The target is a phosphopantetheine attachment site domain from Actinomycetes; domains of this family are small helical carriers that hold their cargo on a phosphopantetheine arm. The sequence used may be one domain of a longer protein.

Target sequence: MSLRDHVIRLVVESSGGAVSLADLDAAGGSLTAVGYGSLAYMRLIDAIENELGVYVDQDADPHALSTVDKLVEFVDG

The binder is an antibody Fv, a heavy and a light variable domain, numbered here sequentially along each chain.

Starting design: VH: EVQLVQSGAEVKKPGESLRISCKGSGYDFTRALIEWVRQMPGKGLEWMGDIYPRFSIINYSPSFQGHVTISADKSISTAYLQWSSLKASDTAMYYCARARRDPPSGFDYWGQGTLVTVSS VL: DIVMTQTPLSLPVTPGEPASISCKSSQSLYSEYFGLDLLTWYLQKPGQSPQLLIYWGSKRASGVPDRFSGSGSGTDFTLKISRVEAEDVGVYYCQNLYNFLFTFGQGTKLEIK

The two are predicted to dock like this:
Amino acid sequence: MSLRDHVIRLVVESSGGAVSLADLDAAGGSLTAVGYGSLAYMRLIDAIENELGVYVDQDADPHALSTVDKLVEFVDG
Amino acid sequence: EVQLVQSGAEVKKPGESLRISCKGSGYDFTRALIEWVRQMPGKGLEWMGDIYPRFSIINYSPSFQGHVTISADKSISTAYLQWSSLKASDTAMYYCARARRDPPSGFDYWGQGTLVTVSS
Amino acid sequence: DIVMTQTPLSLPVTPGEPASISCKSSQSLYSEYFGLDLLTWYLQKPGQSPQLLIYWGSKRASGVPDRFSGSGSGTDFTLKISRVEAEDVGVYYCQNLYNFLFTFGQGTKLEIK
Repeated sequence: MSLRDHVIRLVVESSGGAVSLADLDAAGGSLTAVGYGSLAYMRLIDAIENELGVYVDQDADPHALSTVDKLVEFVDG
Repeated sequence: EVQLVQSGAEVKKPGESLRISCKGSGYDFTRALIEWVRQMPGKGLEWMGDIYPRFSIINYSPSFQGHVTISADKSISTAYLQWSSLKASDTAMYYCARARRDPPSGFDYWGQGTLVTVSS
Repeated sequence: DIVMTQTPLSLPVTPGEPASISCKSSQSLYSEYFGLDLLTWYLQKPGQSPQLLIYWGSKRASGVPDRFSGSGSGTDFTLKISRVEAEDVGVYYCQNLYNFLFTFGQGTKLEIK
């Protein structure tokens, strides 16, 4: 599984099913555009840290977490 | 013991600014959401929005987007609700609450409320 | 966003009698990911902050008496009180936790008649 595919899976799963893969694709990977709420973000960040072993710095710019592509860049370093 | 303690009651005039606070203790403030809920006199509960304090990630109800500002200072375990220009219709009780994480199971601890009165 | 509709809005009850409150959502609150209905009930007693009563449609919060029960799934949920006591007076709210816009129902005011 590619890093991008793994991040996409975590995004969809962390929404608890409220955001589908199709919704995310239609929005061009924008979490903002699909209404990705604060609760979903909290779950997503926990999942990234636990499954991908990457610590998300508390001083990170929230905009760096706003799209799938940006999340992949963030995780990949 | 988990506690949410809100700032005291406010009496304001239309057009004035206001910031009210909600201080959390007894848990890791950065690892739970803070929710804001309005209750107009004699009316029901209205969800206003929330914040994930660790990254200041905010989600607003469409009804409140652009009308209030939610923020947090995680260094002092405090969330804020702010108006730049109050209206008489902002007269209400304002509650903060903590949302439980995973799976979503509601708002388990509530502040005591902050009564905001805006005289017309 | 998901609209939560409660009925009745006012519920006068004789002490010792059962009470039933309906909550309907404009779309399903069932999460396939969690296997749970993301529906919560609160009680706000006169002059108090709201308190968590039921979550996941049917799970009682800690300290909630077993005369309170929640049932239903998907879009239709019910809160029941098997025998109403004087201390149960207040306003009952349902709430959606599915779509991150955590909307409340209008409230049901339970009163002793």

Nothing here was measured: the structures and the effects on binding are all computed predictions.

The site on the target has three parts. The first is the end of a helix (V12, E13, S14, S15) running into a small, flexible loop, G16, G17 and A18. The second is the glycine-containing turn at G35 and G37 and the helix that follows, which offers S38, L39, Y41, M42 and I45 along with the charged residues R43, D46 and E49. The third is the loop from Y55 to A60, with P62 and L65 just beyond. The site therefore mixes tight glycine surfaces, a greasy helix face and a cluster of acids.

In the starting model the light chain covers the glycine loop and the start of the central helix. The heavy chain covers the rest of that helix and the Y55 to A60 loop. In each step below, a mutation is made in the best design so far, called the parent.

## Step 1: light S31D

The first mutation replaces a small neutral serine in CDR-L1 with aspartate. It scores far below the parent and is predicted to be strongly harmful. In the parent, the S31 side chain hydrogen-bonds to the backbone of the target's G16. With D31 the model settles on no reliable placement, so no new contacts can be read. A likely reason is that a full negative charge is costly to bury against this close-fitting loop. The parent is unchanged.

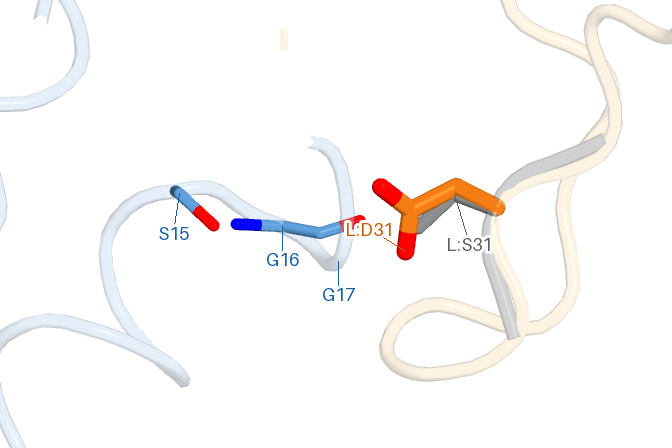
Light S31D laid onto the parent's pose, with the new side chain in orange, the old one in gray and the target's S15, G16 and G17 in blue. In every panel, a dashed line is a polar contact in that particular model; the description keeps to bonds found in a majority of the models.

## Step 2: light Y33D

Two positions along in CDR-L1, tyrosine gives way to aspartate. Y33D scores below the parent, and the predicted effect is harmful. The parent's Y33 lays its ring against the target's E13 and G16. D33 still touches G16 and gains a hydrogen bond to the backbone of G17, but its contact with E13 is gone. The new bond evidently does not make up for the lost aromatic surface, and an acid placed near E13 probably adds some repulsion. The parent stands.

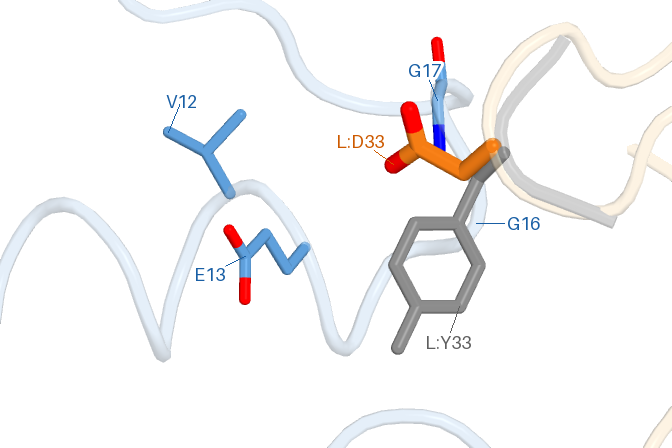
Light Y33D beside the target's V12, E13, G16 and G17.

## Step 3: heavy D50T

The mutation now moves to CDR-H2 of the heavy chain, where threonine replaces D50. The variant scores far below the parent; it is predicted to be strongly harmful. D50 hydrogen-bonds to S38, at the start of the target's central helix. No dependable pose emerges for T50, so the fate of that bond is unknown. Threonine can also form hydrogen bonds, but it lacks aspartate's charge, which may be what matters here. The parent is kept.

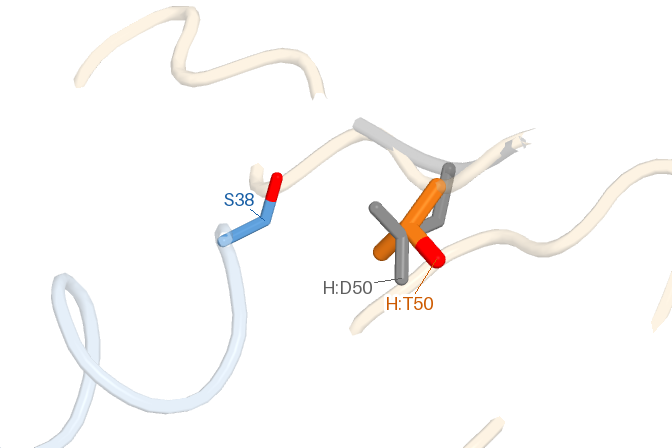
Heavy D50T laid onto the parent's pose, facing the target's S38.

## Step 4: heavy R54L

Also in CDR-H2, R54L swaps a long basic side chain for a greasy one. The result scores below the parent and is predicted to be harmful. The parent's R54 forms a salt bridge with the target's E49, hydrogen-bonds to the backbone of V56 and packs against Q58. L54 keeps only the Q58 contact. Heavy R31 shifts to take over the bonds to E49 and V56, but gives up its own salt bridge with D46, and heavy F55 loses D57 and Q58. One arginine seems unable to do the work of two beside these acids. The parent carries on.

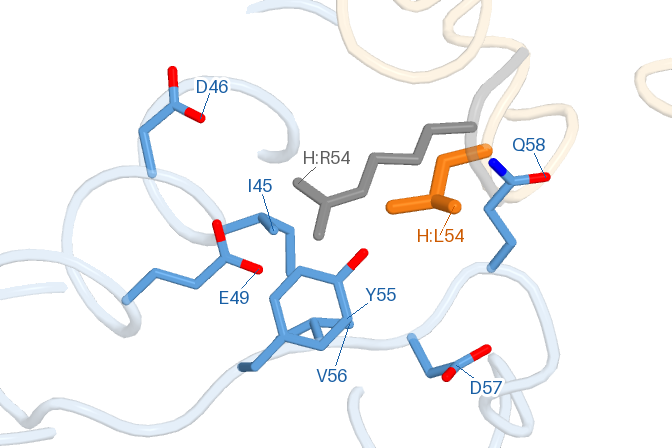
Heavy R54L among the target's I45, D46, E49, Y55, V56, D57 and Q58.

## Step 5: light F100Q

In CDR-L3, glutamine takes the place of F100. It scores below the parent, a harmful change by prediction. F100 packs on the target's S15, A18, G37 and A40, bridging the glycine loop and the central helix. Q100 retains G37, adds L39 and hydrogen-bonds to the backbone of L39 and A40, but leaves S15 and A18. Farther away, heavy I57 and N59 both lose their backbone hydrogen bonds to S38. The likeliest cause is that a polar chain fills this apolar spot less well than a ring. The parent remains in place.

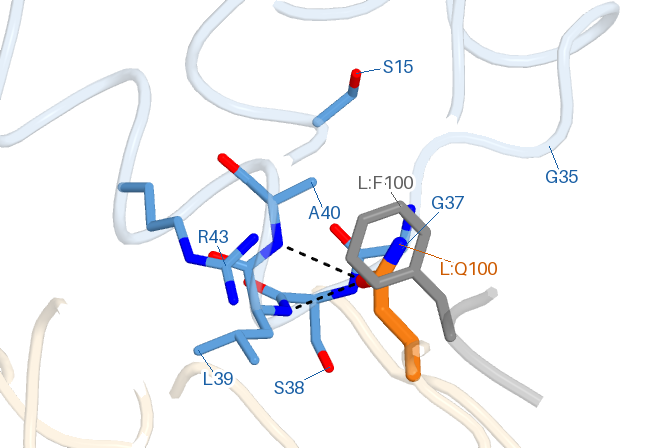
Light F100Q near the target's S15, G35, G37, S38, L39, A40 and R43.

## Step 6: heavy R31P

Here proline replaces R31 in CDR-H1. The mutation is predicted to be harmful, scoring below the parent. R31 forms a salt bridge with the target's D46. P31 has no charge to offer and makes only a glancing contact with M42, while the neighboring heavy L33 loses its own packing on M42. Losing a positive charge opposite an acid is reason enough to expect weaker predicted binding. The parent does not change.

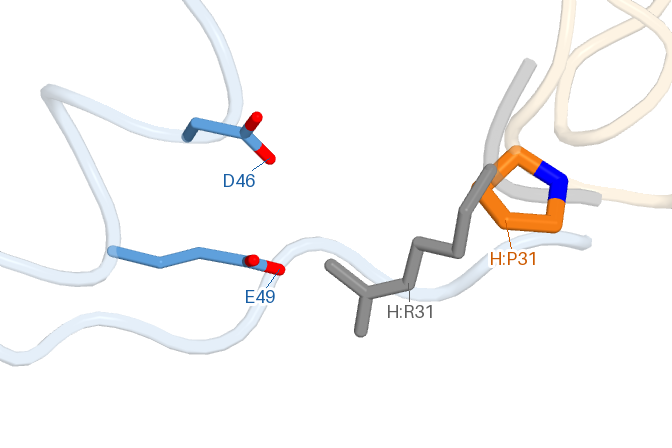
Heavy R31P opposite the target's D46 and E49.

## Step 7: heavy I57N

In CDR-H2, I57 becomes asparagine. This variant scores far below the parent and is predicted to be strongly harmful. In the parent, the backbone of I57 hydrogen-bonds to S38 while its side chain packs on the target's Y41. For N57 the model gives no trustworthy pose. Asparagine is polar, and it probably makes a poor partner for the ring of Y41. The parent is retained.

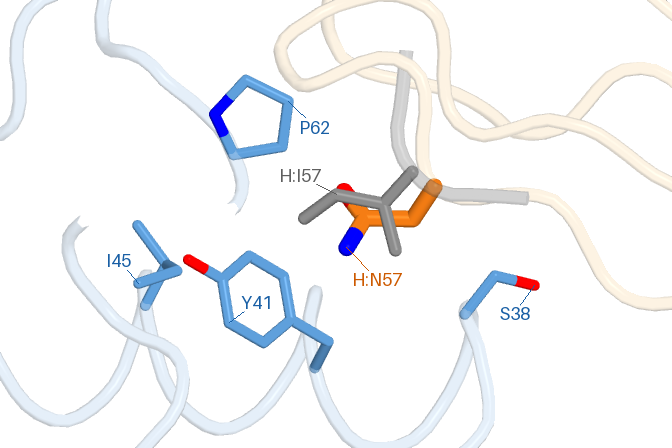
Heavy I57N near the target's S38, Y41, I45 and P62.

## Step 8: heavy D50S

Position 50 of the heavy chain is tried again, this time with serine. D50S scores far below the parent, and the prediction is again strongly harmful. The residue at stake is the same aspartate that hydrogen-bonds to the target's S38, and once more the model finds no pose worth trusting. Serine and threonine are both neutral hydroxyl residues, so the two results together suggest that the acid itself is needed. The parent stays.

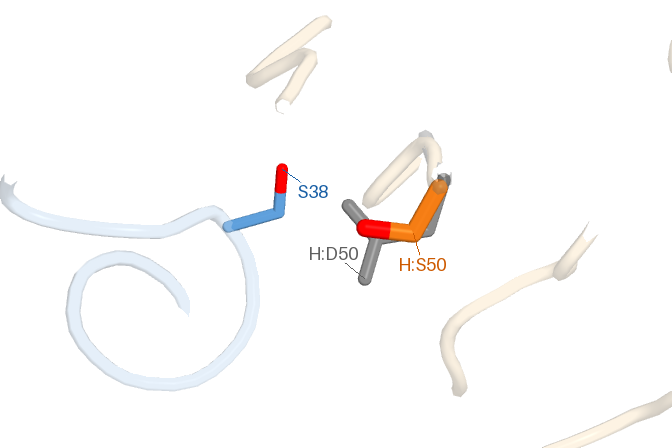
Heavy D50S laid onto the parent's pose, facing the target's S38.

## Step 9: heavy S105D

This mutation puts an aspartate at S105 in CDR-H3. It scores above the parent and is predicted to be helpful. Neither S105 nor D105 holds a lasting contact with the target. Elsewhere, heavy Y52 gains packing on Y41 and heavy F55 loses its contact with D57. These small shifts do not explain the gain. S105D is carried forward, and the design bearing it becomes the parent.

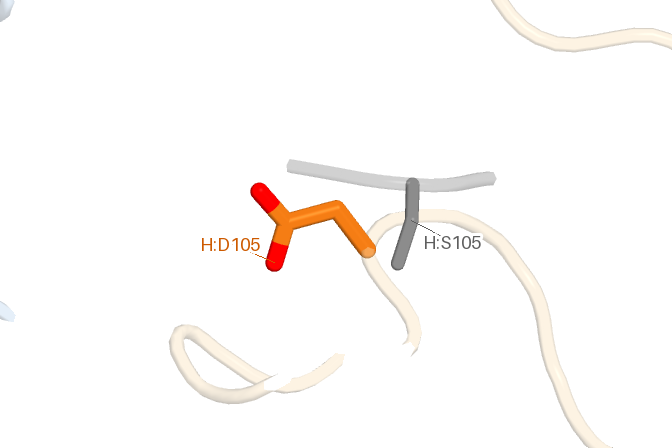
Heavy S105D, with no target residue close enough to be drawn.

## Step 10: heavy I57F

Phenylalanine now replaces I57 in CDR-H2. It scores far below the new parent, a strongly harmful change by prediction. Yet the contacts look richer: F57 keeps the backbone hydrogen bond to S38 and the packing on Y41, and adds P62 and L65. In exchange, heavy Y52 loses Y41 and light Y33 loses G17. The ring may simply be too large for the space isoleucine fills, though the contact list alone does not prove it. The parent with S105D stands.

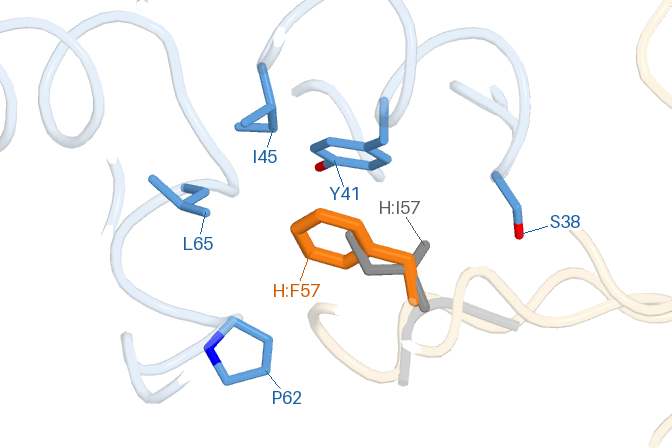
Heavy I57F against the target's S38, Y41, I45, P62 and L65.

## Step 11: light S31D

The CDR-L1 mutation from the first step returns, now in the parent that carries heavy S105D. It again scores far below the parent and is again predicted to be strongly harmful. S31 still hydrogen-bonds to the backbone of the target's G16, and D31 still yields no reliable pose. The change in CDR-H3 has not made an acid tolerable here, which fits the idea that burying charge is the problem. The parent is unchanged.

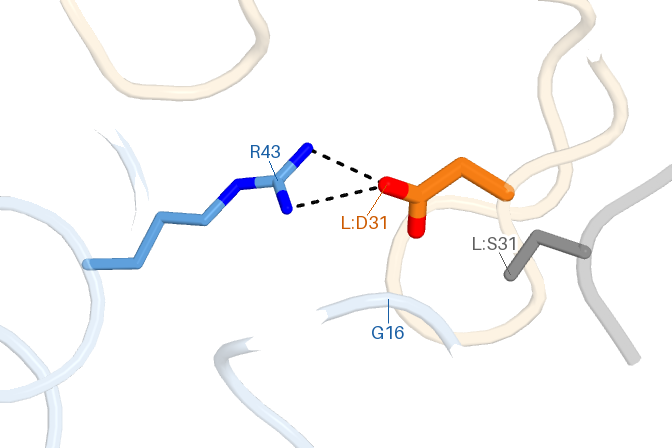
Light S31D in the new parent, near the target's G16 and R43.

## Step 12: heavy Y52F

Y52F removes a single hydroxyl group in CDR-H2. Even so, the variant scores far below the parent and is predicted to be strongly harmful. Y52 packs on the target's Y41 and M42, while F52 keeps only M42. Heavy D102 meanwhile gains a salt bridge with R43, and heavy F55 regains D57. The hydroxyl appears to matter, but no hydrogen bond from it to the target is seen, so the size of the loss is only partly explained. The parent holds.

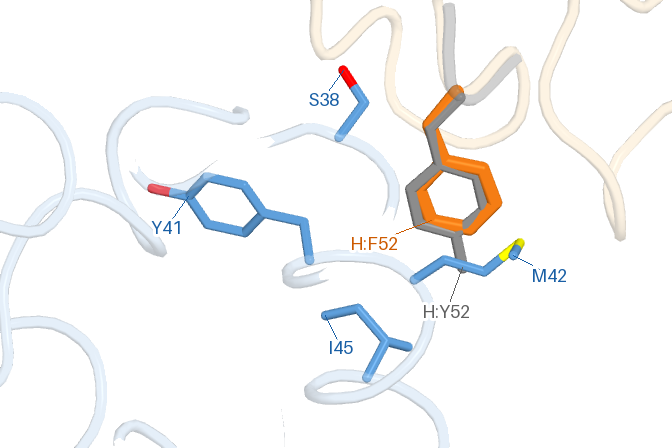
Heavy Y52F beside the target's S38, Y41, M42 and I45.

## Step 13: heavy F55L

Leucine replaces F55, also in CDR-H2. The mutation scores below the parent and is expected to be harmful. F55 packs on the target's I45, V56, Q58 and L65, whereas L55 reaches only I45 and Q58. Heavy K74 also loses a hydrogen bond to the backbone of Q58, and heavy Y52 loses Y41. A salt bridge gained between heavy D102 and R43 does not offset this. Leucine is still greasy, so the missing breadth of the ring is the probable cause. The parent stays as it was.

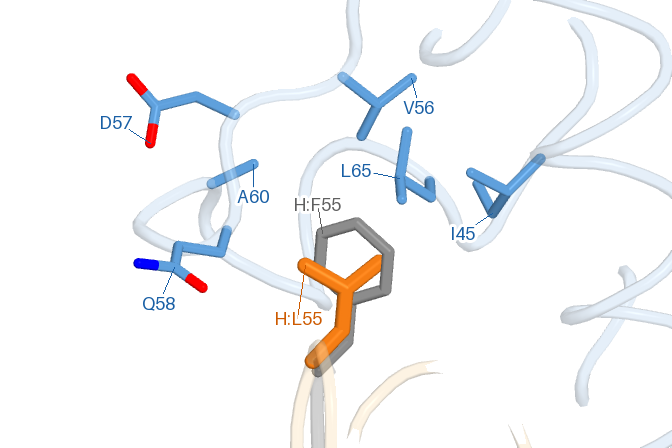
Heavy F55L near the target's I45, V56, D57, Q58, A60 and L65.

## Step 14: light F34I

In CDR-L1, isoleucine takes the place of F34. The variant scores level with the parent, so the mutation is predicted to be harmless. F34 packs on the target's G16 and R43, and I34 keeps only R43. Both side chains are apolar, and the contact with G16 seems to be worth little at this position. With no gain to carry forward, the parent is kept.

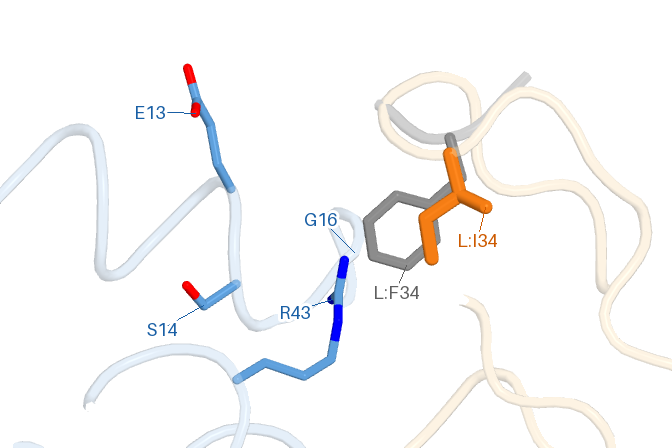
Light F34I near the target's E13, S14, G16 and R43.

## Step 15: light F100W

Position 100 in CDR-L3 now receives tryptophan. It scores far below the parent; the predicted effect is strongly harmful. W100 keeps every contact F100 made, with S15, A18, G37 and A40, and adds V19 and Y36. Heavy D102 also gains a salt bridge with R43. The contacts would suggest a gain, so they do not account for the result; a larger ring crowding a space suited to phenylalanine is one possibility. The parent remains.

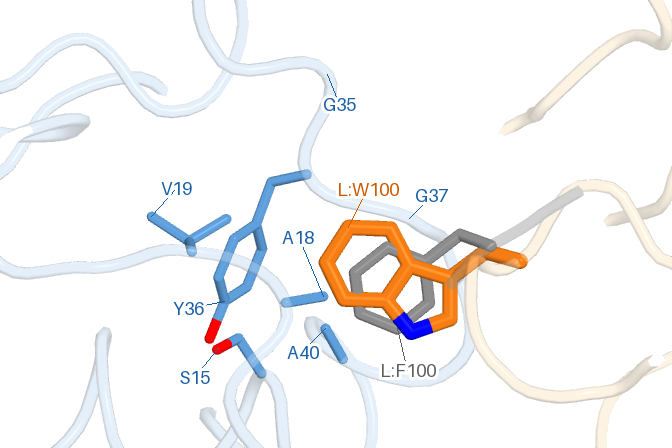
Light F100W among the target's S15, A18, V19, G35, Y36, G37 and A40.

## Step 16: heavy P104E

P104E places a glutamate next to D105 in CDR-H3. It scores above the parent, and the model predicts a helpful effect. In the current parent P104 has no lasting contact with the target, and E104 has none either. The one recorded change lies elsewhere: light S31 now packs on G16 as well as bonding to it. That is too little to explain the improvement. P104E is carried forward, so the parent now holds both S105D and P104E.

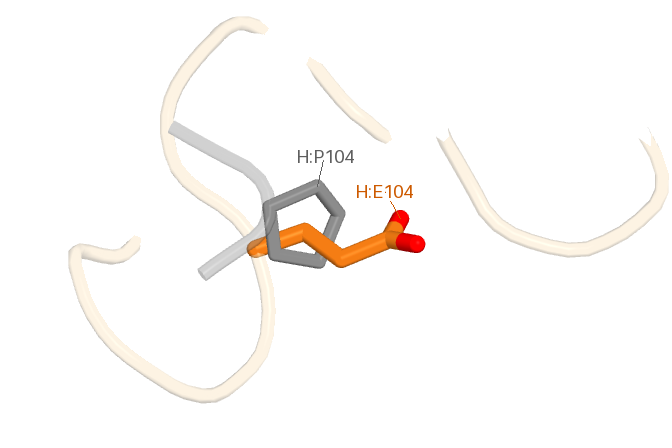
Heavy P104E, with no target residue close enough to be drawn.

## Step 17: light S31L

Leucine is tried at S31 in CDR-L1. The design scores far below the parent and is predicted to be strongly harmful. S31 both hydrogen-bonds to the backbone of G16 and packs on it. L31 packs on G16 and A18 but cannot form the bond, and light Y98 loses its own hydrogen bond to the backbone of G17. Heavy D105 gains a salt bridge with R43, without rescuing the score. Lost polarity is the likely fault. The parent stands.

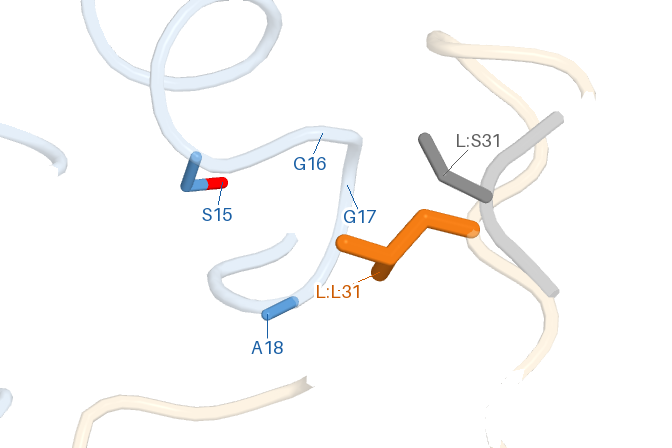
Light S31L against the target's S15, G16, G17 and A18.

## Step 18: heavy R100N

Asparagine replaces R100 in CDR-H3. It scores about the same as the parent and is predicted to be harmless. R100 only grazes the target's M42, and N100 has no lasting contact at all. A side chain that does so little at the interface can plausibly be exchanged at little cost. The parent is not replaced.

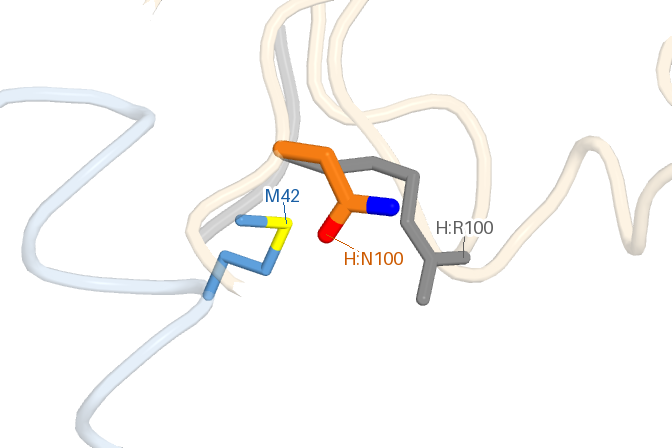
Heavy R100N near the target's M42.

## The resulting design

The best design is the starting antibody with two heavy-chain mutations, S105D and P104E. It scores far above the start, and its predicted interface is modelled with confidence.

Final design: VH: EVQLVQSGAEVKKPGESLRISCKGSGYDFTRALIEWVRQMPGKGLEWMGDIYPRFSIINYSPSFQGHVTISADKSISTAYLQWSSLKASDTAMYYCARARRDPEDGFDYWGQGTLVTVSS VL: DIVMTQTPLSLPVTPGEPASISCKSSQSLYSEYFGLDLLTWYLQKPGQSPQLLIYWGSKRASGVPDRFSGSGSGTDFTLKISRVEAEDVGVYYCQNLYNFLFTFGQGTKLEIK

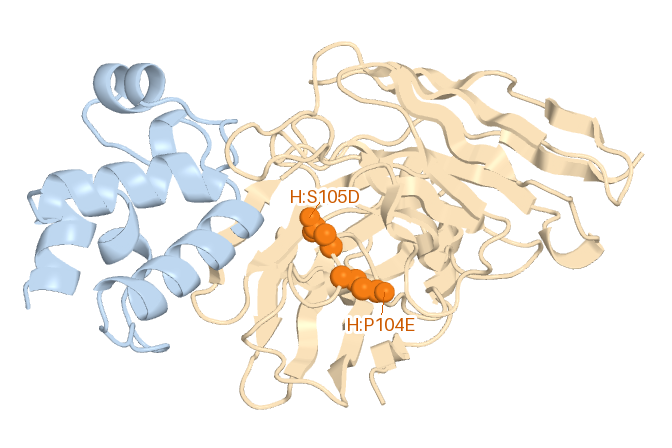
The whole final complex, target in pale blue and binder in pale orange, with the side chains that differ from the start shown as orange spheres.

## What this target wants from a binder

The predictions favor keeping most of the starting interface intact. Against the target's acids, D46 and E49, they favor arginine at heavy 31 and 54: neither proline at the first nor leucine at the second is a good substitute. At S38 they favor aspartate at heavy 50, since neutral serine and threonine both score far lower.

On the greasy side of the central helix and the nearby loop, each position wants a particular shape. Heavy 57 favors isoleucine, with asparagine and phenylalanine both strongly disfavored. Heavy 52 favors tyrosine, hydroxyl included, and heavy 55 favors the full ring of phenylalanine over leucine.

The glycine loop calls for a close, mostly uncharged fit. Light 31 favors a small, neutral, polar serine; aspartate fails there in two different parents, and leucine fails as well. Light 33 favors tyrosine over aspartate. Light 100 favors phenylalanine, with glutamine scoring lower and tryptophan much lower. Light 34 is more forgiving, accepting isoleucine as readily as phenylalanine.

In CDR-H3, acids at heavy 104 and 105 are predicted to help. P104E was tried only with S105D already present, so its value alone is unknown, and the contacts explain neither gain. Heavy 100 tolerates asparagine. The broader caution is that extra contacts are no guarantee: the larger rings at heavy 57 and light 100 touch more of the target, yet score far below the residues they replace.